# Antibody Fv design against a Eubacteriales PRC-barrel domain-containing protein

Target sequence: MNAKDIINKPLYALKGSIKIGEVKSLLVDFAQHRVNFLLIERTGTIPEGDFEVNILRFEDLAGKGDYALMITNQTQLRKITNRELFEMLFSDSISIIGLDLYAANLRIGQLVDFSSDPEKGAIWNVTTLANGTAVSIHVSKDLSYEDGRVYVDPATRLT

Starting Fv: VH: QVQLQQSGPELVKPGVSVKISCKASGYTFTSYVMYWVKQRPGQGLEWIGWIVIANGKTKYNEKFKGKATLTADTSSSTASMQLSSLTSEDSAVYFCARLEDTYLLYWGQGTSVTVSS VL: DIVLTQSPASLAVSLGQRATISCRASESVEYLTLVLFNWYQQKPGQPPKLLIYRASNLQSGIPARFSGSGSRTDFTLTINPVEADDVATYYCQQNKHPPLTFGSGTKLEIK

Computed backbone of the complex, before any changes:
Amino acid sequence: MNAKDIINKPLYALKGSIKIGEVKSLLVDFAQHRVNFLLIERTGTIPEGDFEVNILRFEDLAGKGDYALMITNQTQLRKITNRELFEMLFSDSISIIGLDLYAANLRIGQLVDFSSDPEKGAIWNVTTLANGTAVSIHVSKDLSYEDGRVYVDPATRLT
Amino acid sequence: QVQLQQSGPELVKPGVSVKISCKASGYTFTSYVMYWVKQRPGQGLEWIGWIVIANGKTKYNEKFKGKATLTADTSSSTASMQLSSLTSEDSAVYFCARLEDTYLLYWGQGTSVTVSS
Amino acid sequence: DIVLTQSPASLAVSLGQRATISCRASESVEYLTLVLFNWYQQKPGQPPKLLIYRASNLQSGIPARFSGSGSRTDFTLTINPVEADDVATYYCQQNKHPPLTFGSGTKLEIK
Repeated sequence: MNAKDIINKPLYALKGSIKIGEVKSLLVDFAQHRVNFLLIERTGTIPEGDFEVNILRFEDLAGKGDYALMITNQTQLRKITNRELFEMLFSDSISIIGLDLYAANLRIGQLVDFSSDPEKGAIWNVTTLANGTAVSIHVSKDLSYEDGRVYVDPATRLT
Repeated sequence: QVQLQQSGPELVKPGVSVKISCKASGYTFTSYVMYWVKQRPGQGLEWIGWIVIANGKTKYNEKFKGKATLTADTSSSTASMQLSSLTSEDSAVYFCARLEDTYLLYWGQGTSVTVSS
Repeated sequence: DIVLTQSPASLAVSLGQRATISCRASESVEYLTLVLFNWYQQKPGQPPKLLIYRASNLQSGIPARFSGSGSRTDFTLTINPVEADDVATYYCQQNKHPPLTFGSGTKLEIK
């Protein structure tokens, strides 16, 4: 599955087929090289207060359809604060779309997509945009993160 | 009432070290990150680094690695910065500031360090 | 490093007029829903004072004549109308990517 096909996909609770919101981003765990969380922007009747973004565990998805994602119960979502979003820049669970990709000190381009295993979330490829050209790079355990930048081993080869 | 009280001015000779303290009050010290900022006379602001008070984890601006060391003492609610091997380039006012969520609202009053031969 | 290019370096404005300060980042300072960009005021002998957080949010206790706007890389601080108490140096700041950086400052004066 590709991140670009999941981002903005609607999320429903199985009970009542109620639209909860839409996928804002996918978080990548660099220790396990997989998607571990989804960030959900709540839509429709948003409770008063600070509930603009919620976090959902990847493993809590009950269904991954062509047009929607499903969870069993909306209580599986948790509100995430601006401070927690900011702290993610310095954690092992990072939103990588929009970040720059480097090989050592060489900037390759901006990350615009990645592909992953639909069941376990393991990262297979990342897609960069540089000088108007999109390039897909096969990555497995050689993808890393430091200080707002994503790194690939300089010896990594394209597919 | 949140307050950050910094130690007094330092006049020192080149080559020595100095330790600047920032005593926090009016809040739970261990719940926040402390930033340190340098300002040379008549010049702008430079980020030195931060310290996560709860666990002592630090991040430094590469320019200040080896120059600055950030520590915290939770028993006295005091964050400290040690500046080593001082030169005239280290003459500045140094601020501590508490990170709220994404911005710095509460600042210490500043500590002037003057390095003279 | 994210470089913040602040302009003008100094600005002289008549009382009651509008002052506009620009800041451009060398790359986007946005992360998810956050705009990691702030404005500070500093008077001589004082620490910086927060004016605007996350580009456009007015800090409690700051007069409504201060406003911030912009997104991604281009940001503006507006003071309208300018009052005598506004004589200070103004700094933009990004907090997205270490090293965390400030603009070079804009000195505001009354002419």

Heavy- and light-chain residues carry the prefixes H: and L:, and unprefixed residues belong to the target. Numbering is sequential along each chain.

The site centred on a helical stretch of the target bearing L85, F86, L89 and F90, flanked by strand residue L39 and loop residues S95 and D147. In the starting design, H:W50 lay against F90, while L:Y31 touched M88 and L89 and hydrogen-bonded to the S95 backbone.

All structures and binding outcomes here were computed from models, not measured. Each candidate was built on and compared with the baseline, the best design up to that point.

Candidate 1. H:D101E lengthened an acidic CDR-H3 residue that only grazed N82. The change was likely a wash, and the baseline stayed. The glutamate brushed F51, N82 and L85, so the extra methylene seemed to add reach without a firm interaction.

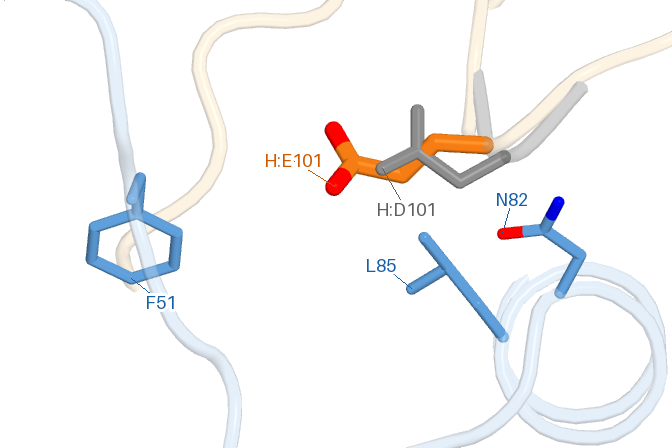
H:D101E near F51, N82 and L85, with the old side chain in gray, the new one in orange and target residues in blue. These views use one predicted model apiece and draw its polar contacts as dashes; only those that persist from model to model count as bonds in the text.

Candidate 2. L:L34Y + L:R54K changed a CDR-L1 leucine that lightly touched L85 and a CDR-L2 arginine with no stable contact. Once both were introduced, the predicted interaction weakened. No reliable binding pose emerged. Tyrosine may have crowded the helix, but the two effects could not be separated.

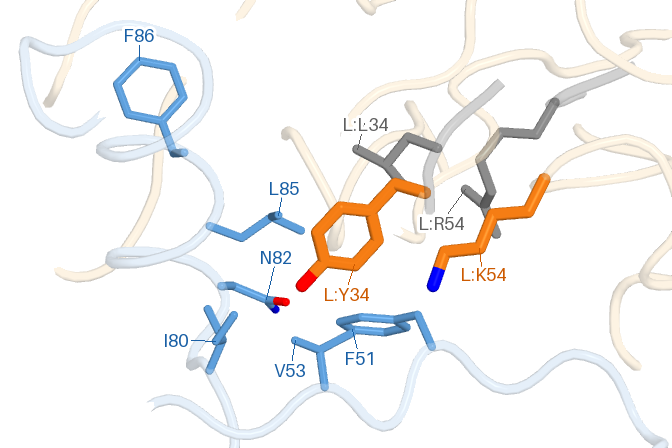
L:L34Y + L:R54K near N82, L85 and F86.

Candidate 3. H:L99V + L:T33V shortened the CDR-H3 leucine resting on F86 and removed the hydroxyl from a threonine skimming K24 and V53. Adding the pair was expected to make binding weaker, and the complex could not be modelled with confidence. Valine may have fallen short of F86, though either change could have been responsible.

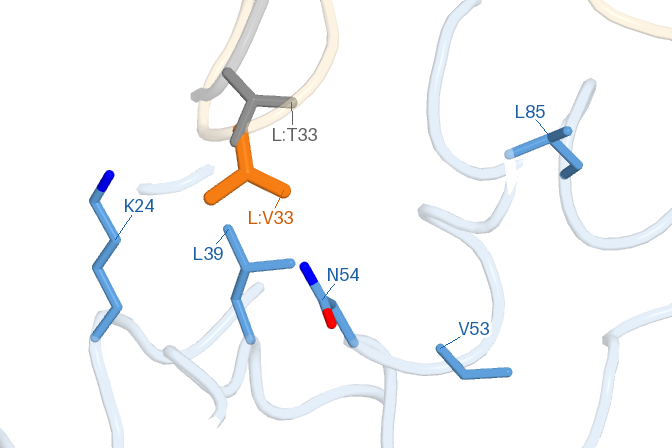
L:T33V near K24, L39 and V53.

Candidate 4. H:Y32E put an acid in place of a CDR-H1 tyrosine that had no consistent target contact. Predicted binding came out weaker than for the baseline, with no dependable pose. The contacts did not explain this, although the ring may have supported the loop's shape.

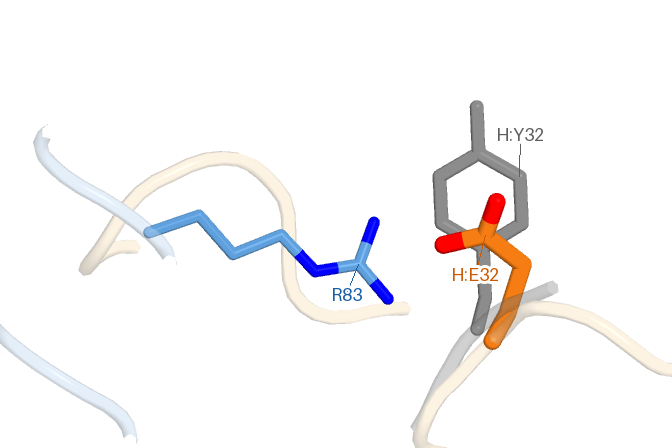
H:Y32E near R83.

Candidate 5. H:K59Y replaced the CDR-H2 lysine that formed a salt bridge with D147. The change likely disfavored complex formation, and the binder's placement became uncertain. Neutral tyrosine cannot supply that charge pairing, which probably helped anchor this edge of the site.

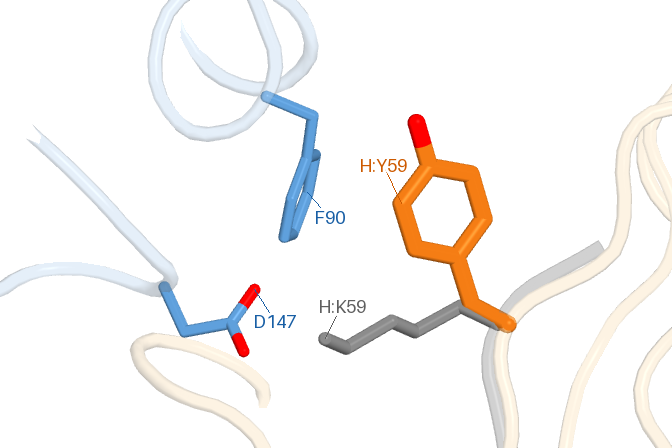
H:K59Y near F90 and D147.

Candidate 6. L:L36F enlarged a CDR-L1 leucine that sat against L89. Predicted affinity was compromised, and no convincing pose was found. Both side chains are hydrophobic, so the problem was probably the size or shape of the rigid ring.

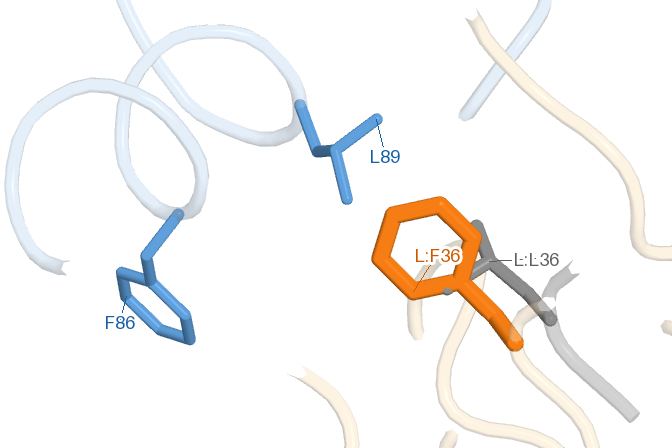
L:L36F near F86 and L89.

Candidate 7. L:N95S shortened a CDR-L3 asparagine that made no lasting contact with the target. It was likely a setback, leaving the binding mode unresolved. No lost contact accounted for this, but the amide may have helped organize the binder's own loops.

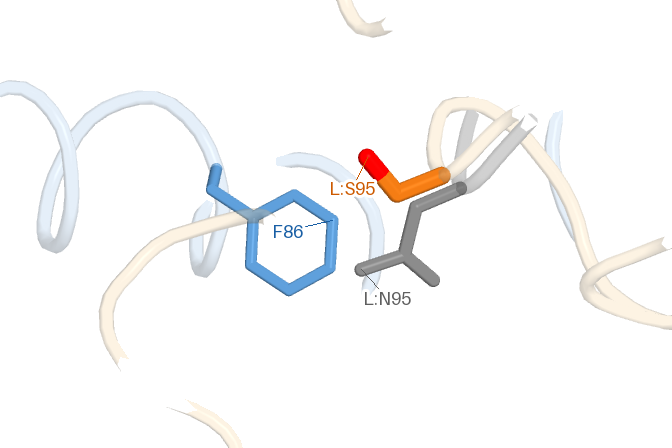
L:N95S near F86.

Candidate 8. H:Y35I + H:L99V reduced two side chains facing F86: the tyrosine had brushed it and the leucine had packed against it. With both introduced, the modelled interaction weakened and no trustworthy pose remained. H:L99V had now appeared in two unfavorable pairs, suggesting that F86 needed the longer leucine, although it was never tested alone.

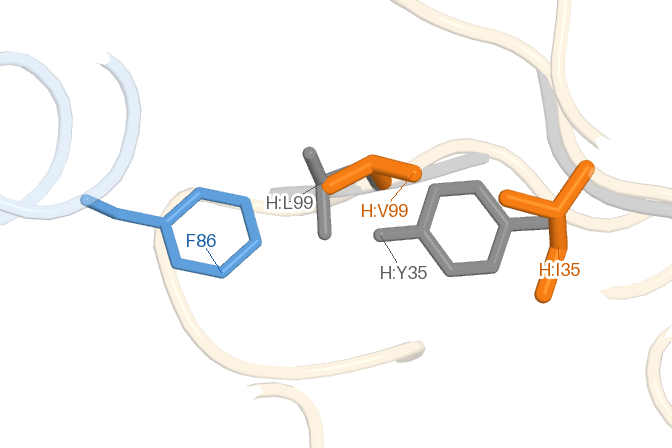
H:Y35I + H:L99V near F86.

Candidate 9. L:T33R + L:H97Y changed the threonine at the fringe of K24 and V53, along with a CDR-L3 histidine that lay against D147 and hydrogen-bonded to its backbone. Adding them was expected to loosen binding, and the model settled on no clear pose. Arginine near K24 might have been repelled, or tyrosine might have fitted poorly by D147.

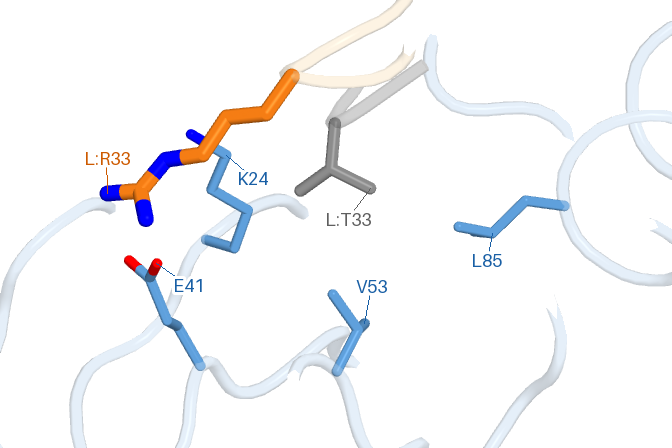
L:T33R near K24, E41 and V53.

Candidate 10. L:L34D placed a carboxylate where leucine had made slight contact with L85. Computed binding came out weaker than for the baseline, without a credible pose. A charge beside L85 and F86 would be costly to shield from water. Together with candidate 2, this suggested a preference for a medium-sized nonpolar residue.

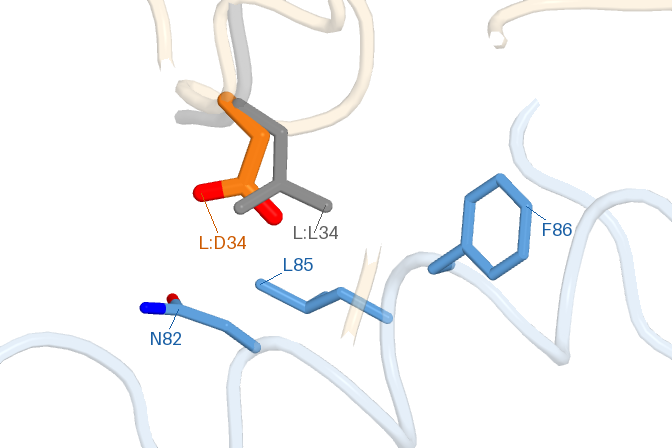
L:L34D near N82, L85 and F86.

Candidate 11. L:L32T swapped the CDR-L1 leucine lying on L39 for a smaller, more polar residue. The change likely disfavored complex formation, and no well-defined complex was obtained. Threonine probably covered too little of this hydrophobic strand residue.

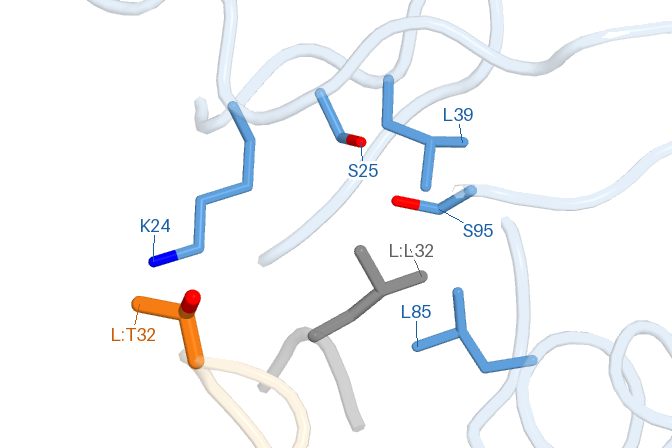
L:L32T near L39, L85 and S95.

Candidate 12. L:H97F + L:P98L changed the histidine hydrogen-bonded to the D147 backbone and the adjacent proline, which touched F90. Predicted affinity was greatly improved, and the pair entered the baseline. L:F97 gave up the hydrogen bond and rested on G148, L:L98 contacted F90 and D147, and L:L32 gained contact with L85. Better nonpolar packing or a loop freed of a proline may have outweighed the lost bond, but neither change could be credited alone.

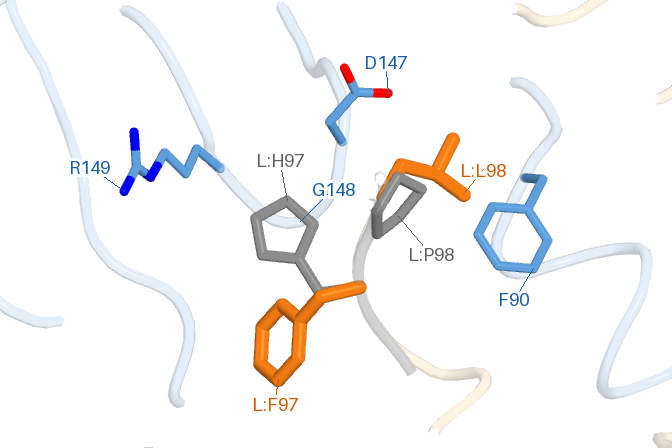
L:H97F + L:P98L near F90, D147 and G148.

Candidate 13. L:P99R replaced the next CDR-L3 proline, which had no regular target contact. It was likely an improvement and was carried forward. The arginine lay against D147 and formed a salt bridge with it, while L:L98 lost its D147 contact. H:V33 and H:V52 now packed against F90, and H:K57 hydrogen-bonded to the F90 backbone. The new charge pair plausibly drove the gain, helped by closer seating of the heavy chain.

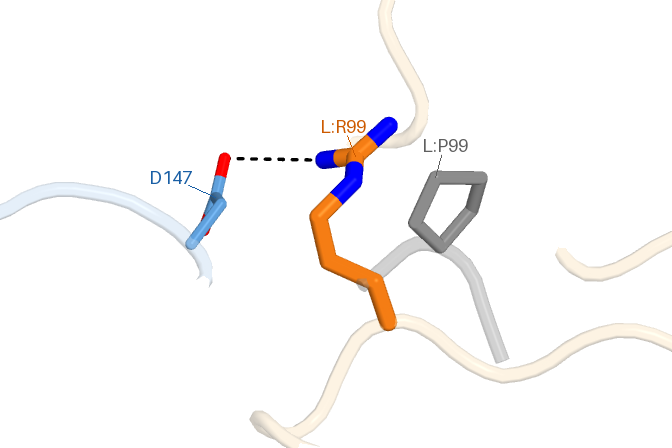
L:P99R near D147.

Candidate 14. L:L98F enlarged the leucine that by then nestled among F86, L89 and F90. The modelled interaction weakened sharply, no reliable pose survived, and leucine was retained. This hollow had accommodated proline and leucine but was probably too tight for a phenyl ring.

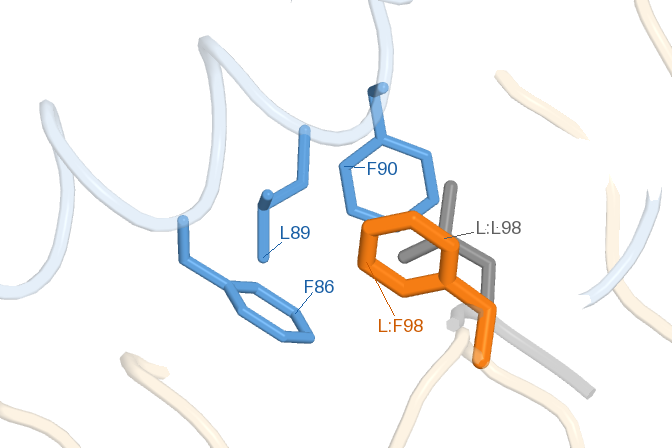
L:L98F near F86, L89 and F90.

Candidate 15. H:V33H changed a CDR-H1 valine in contact with F90. Adding it was expected to make binding tighter, and it joined the baseline. The histidine kept the F90 contact, packed against E87 and hydrogen-bonded to it. Imidazole probably suited this boundary because it offers both a flat face for the aromatic residue and a donor for the acid.

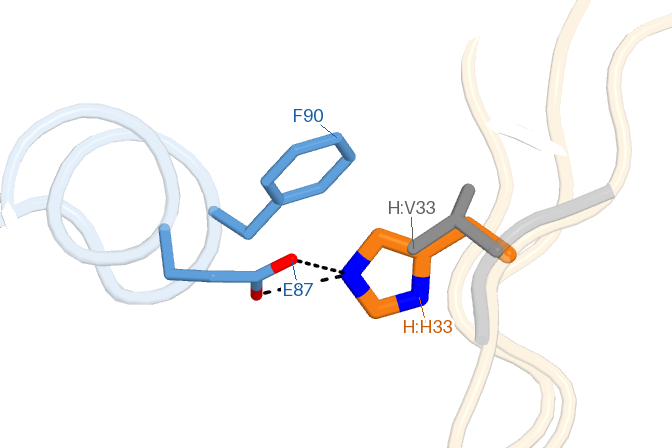
H:V33H near E87 and F90.

The best design overall carried H:V33H + L:H97F + L:P98L + L:P99R. It was predicted to bind far better than the starting Fv, with a confidently modelled interface.

Final Fv: VH: QVQLQQSGPELVKPGVSVKISCKASGYTFTSYHMYWVKQRPGQGLEWIGWIVIANGKTKYNEKFKGKATLTADTSSSTASMQLSSLTSEDSAVYFCARLEDTYLLYWGQGTSVTVSS VL: DIVLTQSPASLAVSLGQRATISCRASESVEYLTLVLFNWYQQKPGQPPKLLIYRASNLQSGIPARFSGSGSRTDFTLTINPVEADDVATYYCQQNKFLRLTFGSGTKLEIK

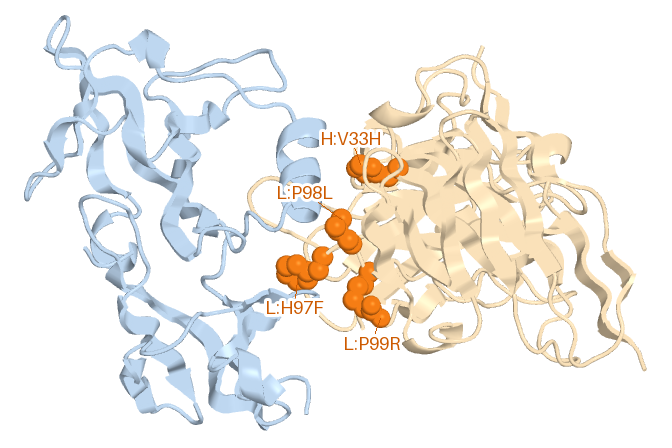
The whole final complex, with the target in pale blue, the binder in pale orange and side chains that differ from the start as orange spheres.

The predictions favored close, mostly nonpolar coverage of the helix face formed by L85, F86, L89 and F90. In the final model, L:L98, H:L99, L:L34 and L:L36 surrounded F86, while H:W50, H:V52 and H:H33 helped enclose F90. L:L32 bridged L39 and L85, L:Y31 held the S95 backbone, and L:F97 covered G148 and target L99. Leucine was preferred over the alternatives tried at L:32, L:34, L:36 and L:98.

Around the acidic rim, the predictions favored positive charges and hydrogen-bond donors: H:K59 for E146 and D147, L:R99 for D147, H:K57 for D92, and H:H33 for E87.

They argued against phenylalanine at L:36 or L:98, a short polar or acidic residue at L:32 or L:34, and loss of the H:K59 charge. They also favored keeping H:Y32 and L:N95, which had no steady contacts at first but lay against R83 and F86, respectively, in the final model.